# Binding a UspA Domain at the Edge of Its Sheet

Target, a UspA domain-containing protein from Actinomycetota: MTRPVLVGWSGSEVSNRAVEVAAGFAERRGVALRVVLGWDFLDQPGYEFDPQITPEKVQKTLERAVVAVRERHPSVLITCEALMGWAPAVVTEAAEFADLLVLGRSDKTKGHFGDWSPDVLVRRVRVPVVYVP

Starting design, a minibinder of 74 residues: MRRDKVLLEIVERIGDPFIYIIIGEDGLDAWVEDRGEVRPMSPEEVVEFLRTNFSDIYEKYRIEEILRRQRRRR

The site has three parts. The target's C-terminal strand, V129 to V132, offers backbone hydrogen bonds and hydrophobic side chains. A nearby helix presents V21, F25, R28 and R29. Around the strand lie loop residues R105, R126, P128 and P133, and a stretch that includes P118, V122 and R123.

In the starting design, the binder's first strand pairs with the target's strand, E9 with Y131 and V11 with V129. Binder F18, on the second strand, meets target V122, and binder F54 lies against target P128. From the binder's second helix, D56 and I57 reach the target's helix.

All structures and binding effects described here, however reasonable they look, are computed and not measured. Each design is compared with the template, the best design up to that point, which is initially the starting sequence.

## The binder's sheet

F18N+R74Q is predicted to bind much more weakly. Binder F18 rests against target V122, whereas the small, polar asparagine finds no lasting partner. Binder R13 now touches V122, and binder V11 loses target P118. Position 74, at the binder's C-terminus, makes no consistent contact with either side chain. Loss of the aromatic ring is the likelier cause, although this pair cannot separate the two effects.

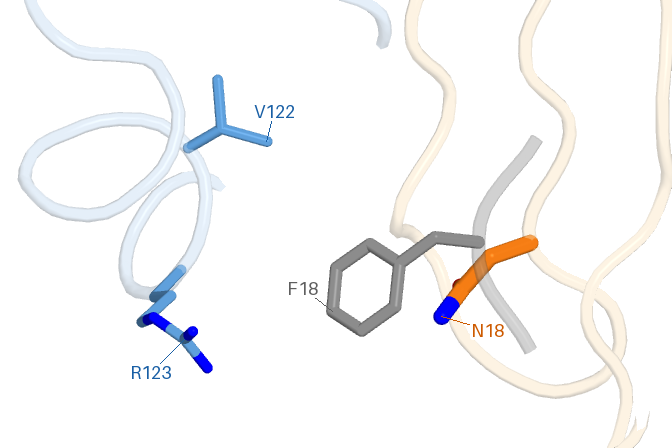
F18N near target V122 and R123, with the old side chain in gray, the new one in orange and target residues in blue. Only one of the repeated predictions is pictured each time, with dashes for its possible hydrogen bonds; the description keeps to bonds found in a majority of the models.

L8I+E9I is also expected to be a far weaker binder, and it cannot be placed reliably on the target. In the template, binder L8 lies on target V130, while E9 lies along target Y131 and forms a salt bridge with R105. Isoleucine at 9 could keep the backbone hydrogen bonding but not the charge pair, and at 8 it moves the side-chain branch closer to the backbone. Either change could contribute.

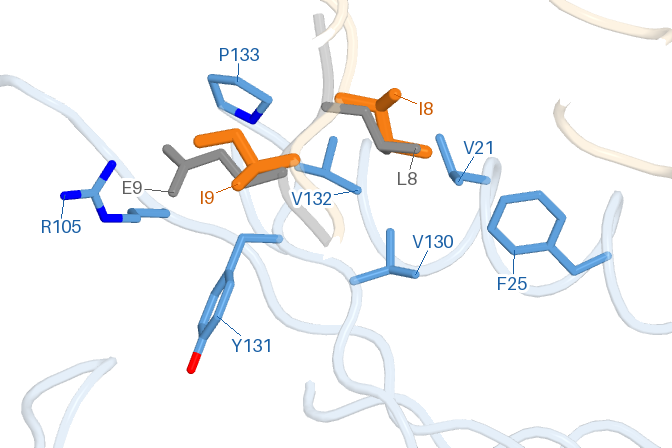
L8I+E9I among target V21, F25, R105 and V130 to P133.

With I10W+E33D, predicted binding is sharply reduced, again without a dependable model of the complex. Binder I10 only grazes target V129 and V130, but it lies between the paired residues 9 and 11, where a bulky indole may be hard to fit. Binder E33, on the third strand, sits near the similarly charged target D119, and aspartate keeps that charge on a shorter arm. The two contributions remain unresolved.

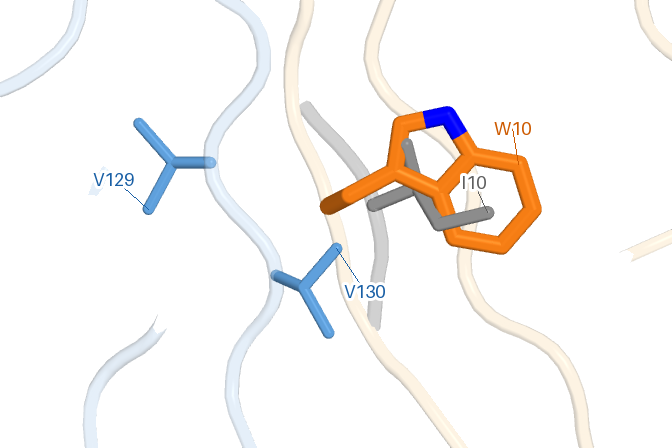
I10W beside target V129 and V130.

V11A is predicted to destabilize the complex severely. Binder V11 hydrogen-bonds through its backbone to target V129 and touches P118 and V122 with its side chain. Alanine keeps the hydrogen bond and loses both side-chain contacts, and binder R3 also leaves target R105. Backbone pairing alone appears insufficient: valine probably adds both buried hydrophobic surface and a preference for the extended conformation of a strand.

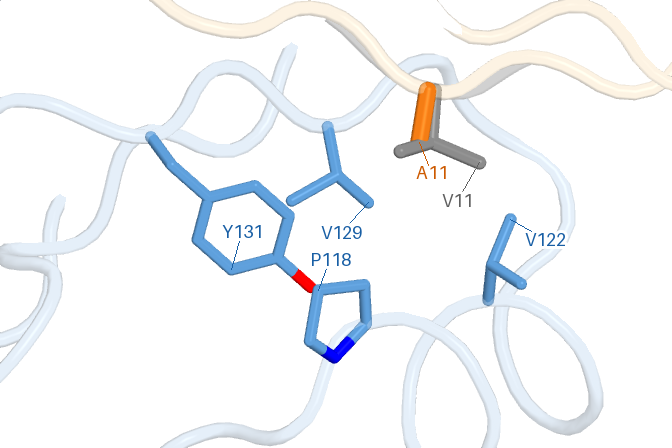
V11A with target P118, V122, V129 and Y131.

F18N on its own is predicted to be strongly deleterious. The template's contact between this ring and target V122 gives way to a complex too uncertain to interpret. The replacement is thus sufficient for a large predicted loss without R74Q, which suggests that a small amide cannot stand in for the broad nonpolar surface of phenylalanine.

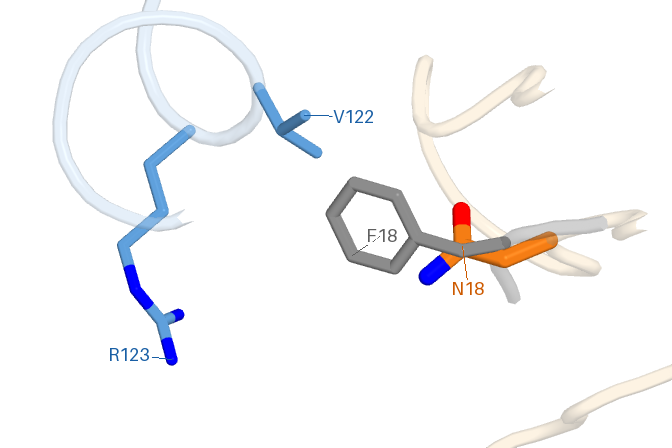
F18N alone, next to target V122 and R123.

## From the loops to the second helix

F54L is predicted to bind more tightly. Binder residue 54, in the loop before the second helix, lies against target P128 whether it is phenylalanine or leucine. Elsewhere, binder R3 ceases to touch target R105, a residue of the same charge. The smaller, more flexible leucine may settle better against the proline, but the contacts do not establish the reason. This design becomes the template.

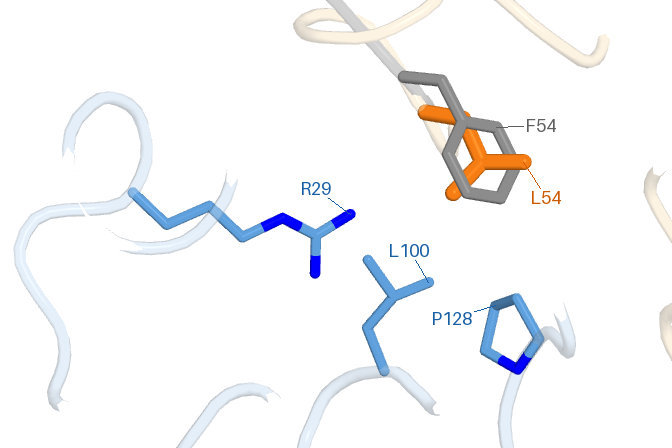
F54L among target R29, L100 and P128.

Predicted binding is reduced by I14V. Neither side chain at this binder loop position keeps in touch with the target, and binder Y61 even gains a contact with target F25. The interface does not explain the loss, which may arise within the binder. The template keeps I14.

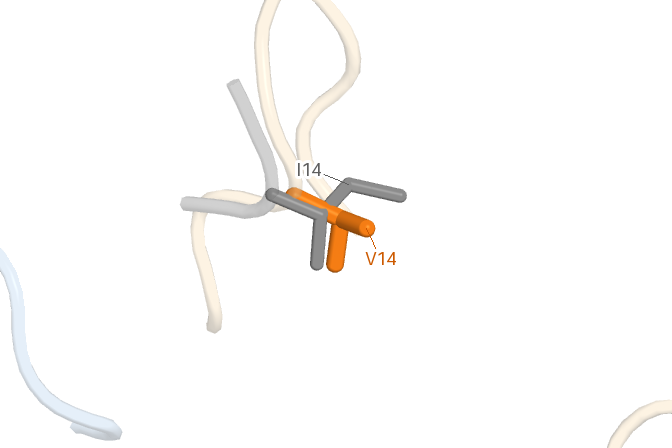
I14V, with no target residue near enough to be shown.

V11A+F18N is expected to be a much weaker binder, with no trustworthy placement on the target. In the current template, binder V11 still pairs with target V129, while F18 now lies against target R123. An aromatic ring suits arginine, whose aliphatic stem and flat guanidinium group can both rest on it. Each replacement was unfavorable alone in the starting design, and F54L does not rescue the pair.

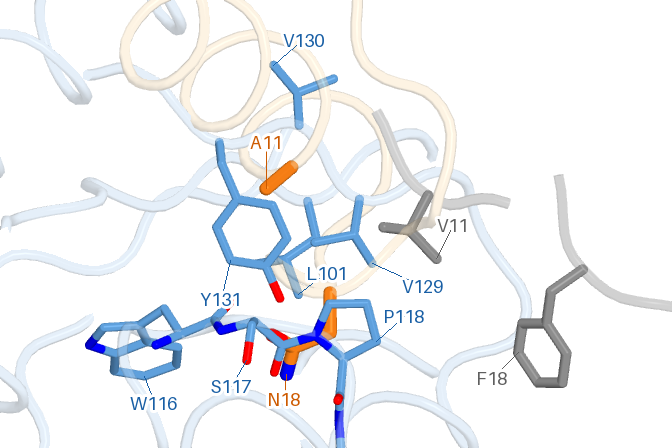
V11A+F18N laid onto the template's pose, near target W116 to D119 and V129 to Y131.

I57Q is predicted to destabilize the complex greatly. Binder I57 extends from the second helix onto the ring of target F25, and with glutamine the model no longer settles on a convincing arrangement. Glutamine is well suited to helices, so polarity is the more probable problem: an amide held against a phenyl ring gives up water without gaining a good hydrogen-bond partner.

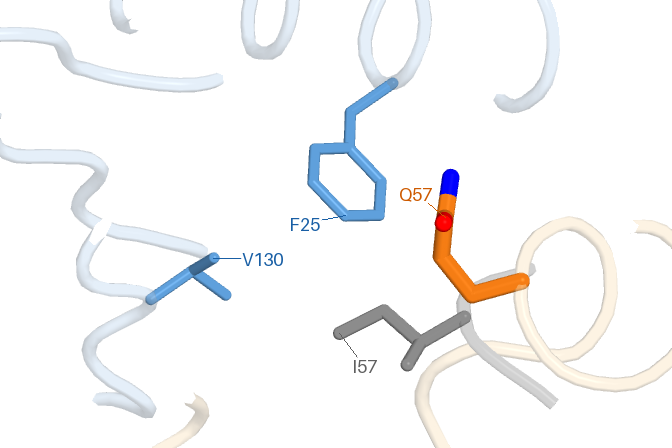
I57Q facing target F25 and V130.

## The beginning of the paired strand

L7K is predicted to bind more weakly. Leucine and lysine at this binder position both just brush target P133, so the contacts offer little explanation. Leucine may help to support the binder's own strand, or an added positive charge may be unwelcome at such an arginine-rich site.

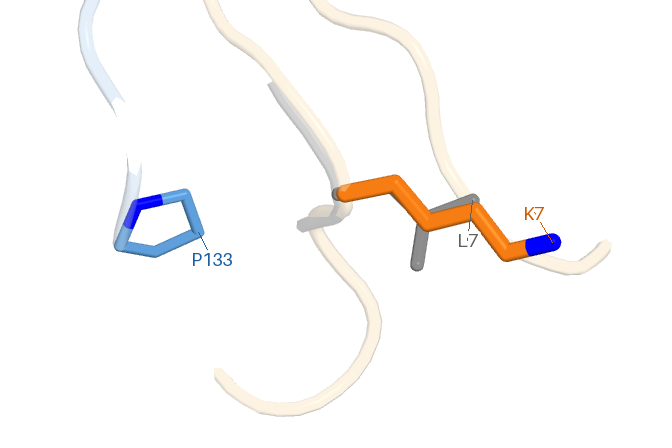
L7K beside target P133.

For L8M, predicted binding falls steeply and the binder's position becomes uncertain. In this template, binder L8 touches target V130 and V132, which project from the same face of the strand. Methionine is hydrophobic and similar in volume, but it is longer, unbranched and more flexible. The result suggests that this position is sensitive to shape as well as to hydrophobicity.

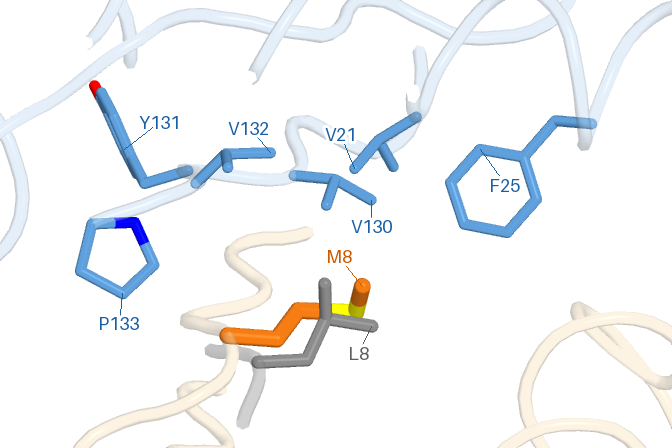
L8M among target V21, F25 and V130 to P133.

## Around target F25 and R28

Y20F+K60I is predicted to stabilize the complex. Binder K60 lies against target F25 and R28, bringing its positive charge close to the arginine. Isoleucine keeps both contacts and removes that charge. Binder E59 now leans on R28 and forms a salt bridge with it, and binder Y61 reaches F25. On the second strand, Y20 only skims target R123, and F20 has no persistent contact.

Relief of repulsion and better nonpolar cover for F25 make K60I an attractive explanation, but neither replacement is examined alone. Both are carried into the new template, together with F54L.

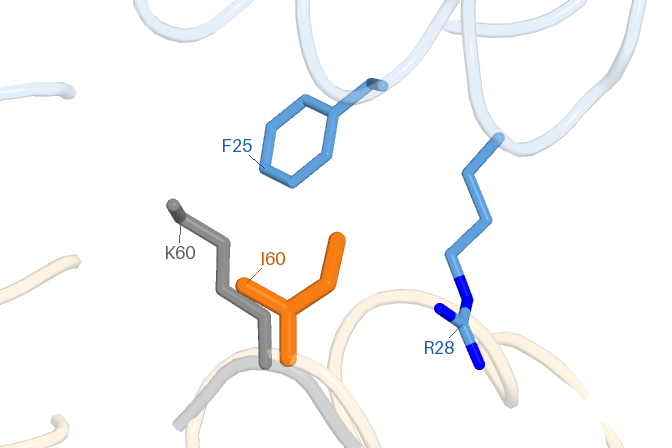
K60I against target F25 and R28.

R62G leaves predicted binding essentially unchanged. This binder position lies in the loop after the second helix, and neither arginine nor glycine engages the target. Removing a whole charged side chain seems to matter little here, despite its closeness in sequence to I60 and Y61. The template retains R62.

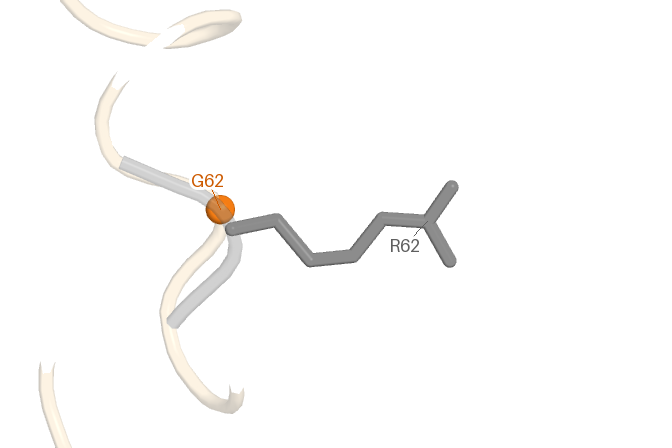
R62G, which has no target residue close enough to draw.

## Along the strand and its flanking loops

E12R is predicted to be deleterious. Binder E12 lies against target P128. Arginine keeps this contact, adds one with V127 and donates a hydrogen bond to the backbone of R126, while binder E59 loses its close fit against target R28. New contacts therefore do not guarantee tighter predicted binding. One possible cost is the charge reversal, which places another cation beside binder R13 and target R126.

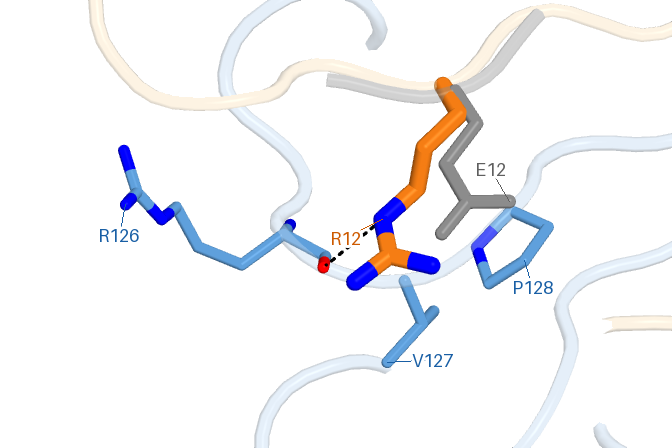
E12R alongside target R126, V127 and P128.

L8I+F18N is predicted to bind far more weakly. Isoleucine at binder position 8 still touches target V130, but N18 loses the ring's contact with target R123, and binder R13 moves against that arginine, bringing positive charges together. A new salt bridge between binder R3 and target D107 does not compensate. F18N could account for the result, given its earlier effect, so the cost of L8I itself remains unknown.

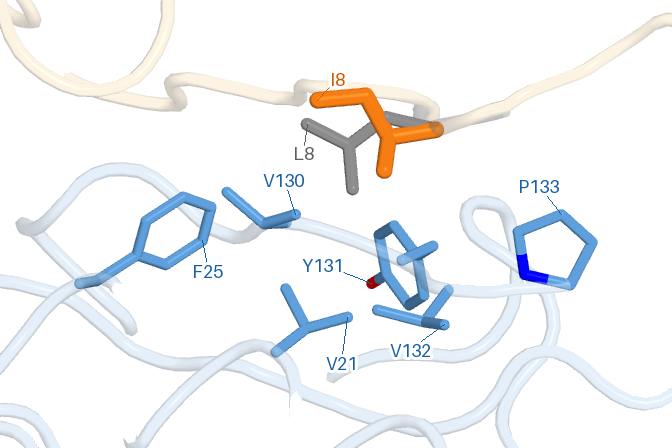
L8I among target V21, F25 and V130 to P133.

L8E+E12D is predicted to be highly deleterious and yields no credible bound arrangement. Glutamate puts a carboxylate where binder L8 covers target V130, probably at a heavy cost in desolvation. Aspartate keeps the charge of binder E12 but offers less reach toward target P128 and is less at home in a strand. The change at 8 looks the more disruptive, though it is not isolated.

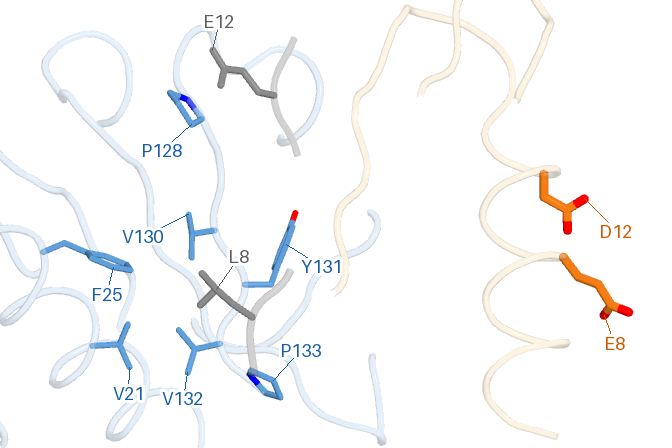
L8E+E12D laid onto the template's pose, with target F25, P128, V130 and V132 among the surrounding residues.

V11A+F18N, now made in the template that carries Y20F+K60I, again greatly reduces predicted binding and leaves the placement unresolved. Here binder V11 pairs with target V129 and touches Y131, while F18 rests on target R123. The added contacts at the target's helix apparently cannot make up for changing both of these hydrophobic side chains.

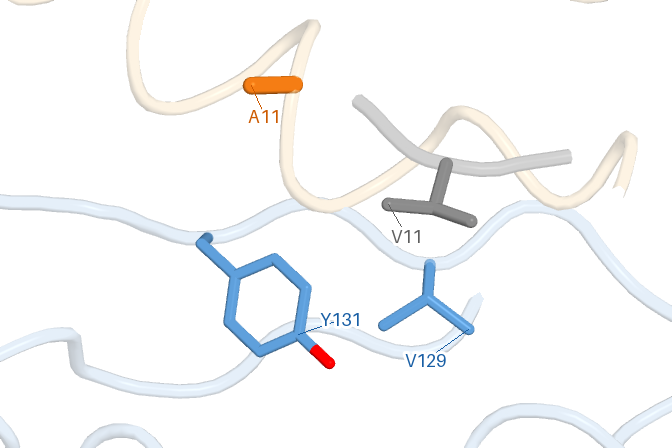
V11A laid onto the template's pose, beside target V129 and Y131.

V11A+D34V is expected to be a much weaker binder. Binder A11 keeps the backbone hydrogen bond to target V129 but touches V122 in place of Y131. The binder shifts, loosening the fit of its D56 against target R29 and its E59 against R28. Position 34, on the third strand, has no regular contact as aspartate or valine. The outcome agrees with that of V11A alone, although D34V may contribute.

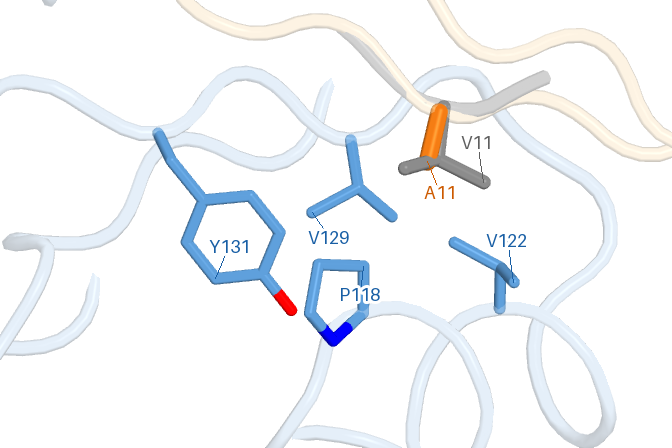
V11A with target P118, V122, V129 and Y131 around it.

## The assembled interface

The best design overall is Y20F+F54L+K60I. It is predicted to bind much more tightly than the starting design, and its interface is modelled with confidence.

Final sequence: MRRDKVLLEIVERIGDPFIFIIIGEDGLDAWVEDRGEVRPMSPEEVVEFLRTNLSDIYEIYRIEEILRRQRRRR

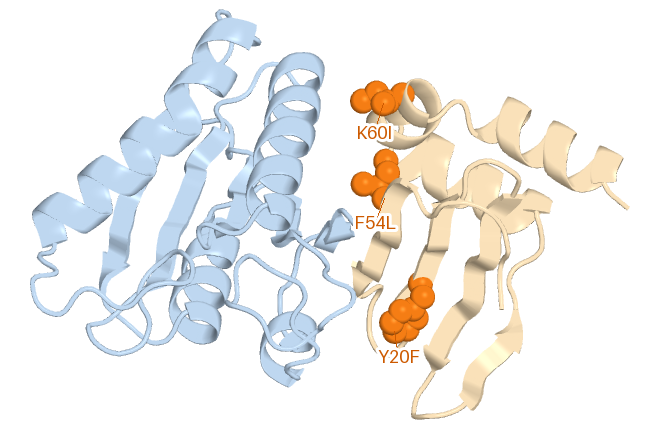
The whole final complex, with the target in pale blue, the binder in pale orange and the side chains that differ from the start as orange spheres.

The predictions favor a binder that extends the target's sheet, pairing positions 9 and 11 with target Y131 and V129, and supports this pairing with well-fitted hydrophobic side chains. They prefer leucine at 8 over target V130, valine at 11, and phenylalanine at 18 near target V122 and R123. Against target P128, leucine at 54 is preferred to phenylalanine, and glutamate at 12 to arginine.

At the target's helix, the favored design covers F25 with binder I57, I60 and Y61, although the gain with I60 cannot be separated from Y20F. Acidic binder residues meet the surrounding target arginines: E9 with R105, E33 with R123, D56 with R29 and E59 with R28. These salt bridges are features of the model whose individual worth is untested.

The predictions argue most strongly against alanine at 11, small or polar amides at 18 and 57, and even the conservative methionine at 8. They also disfavor new positive charges at 7 and 12, and shortening I14, which has no direct part in the interface.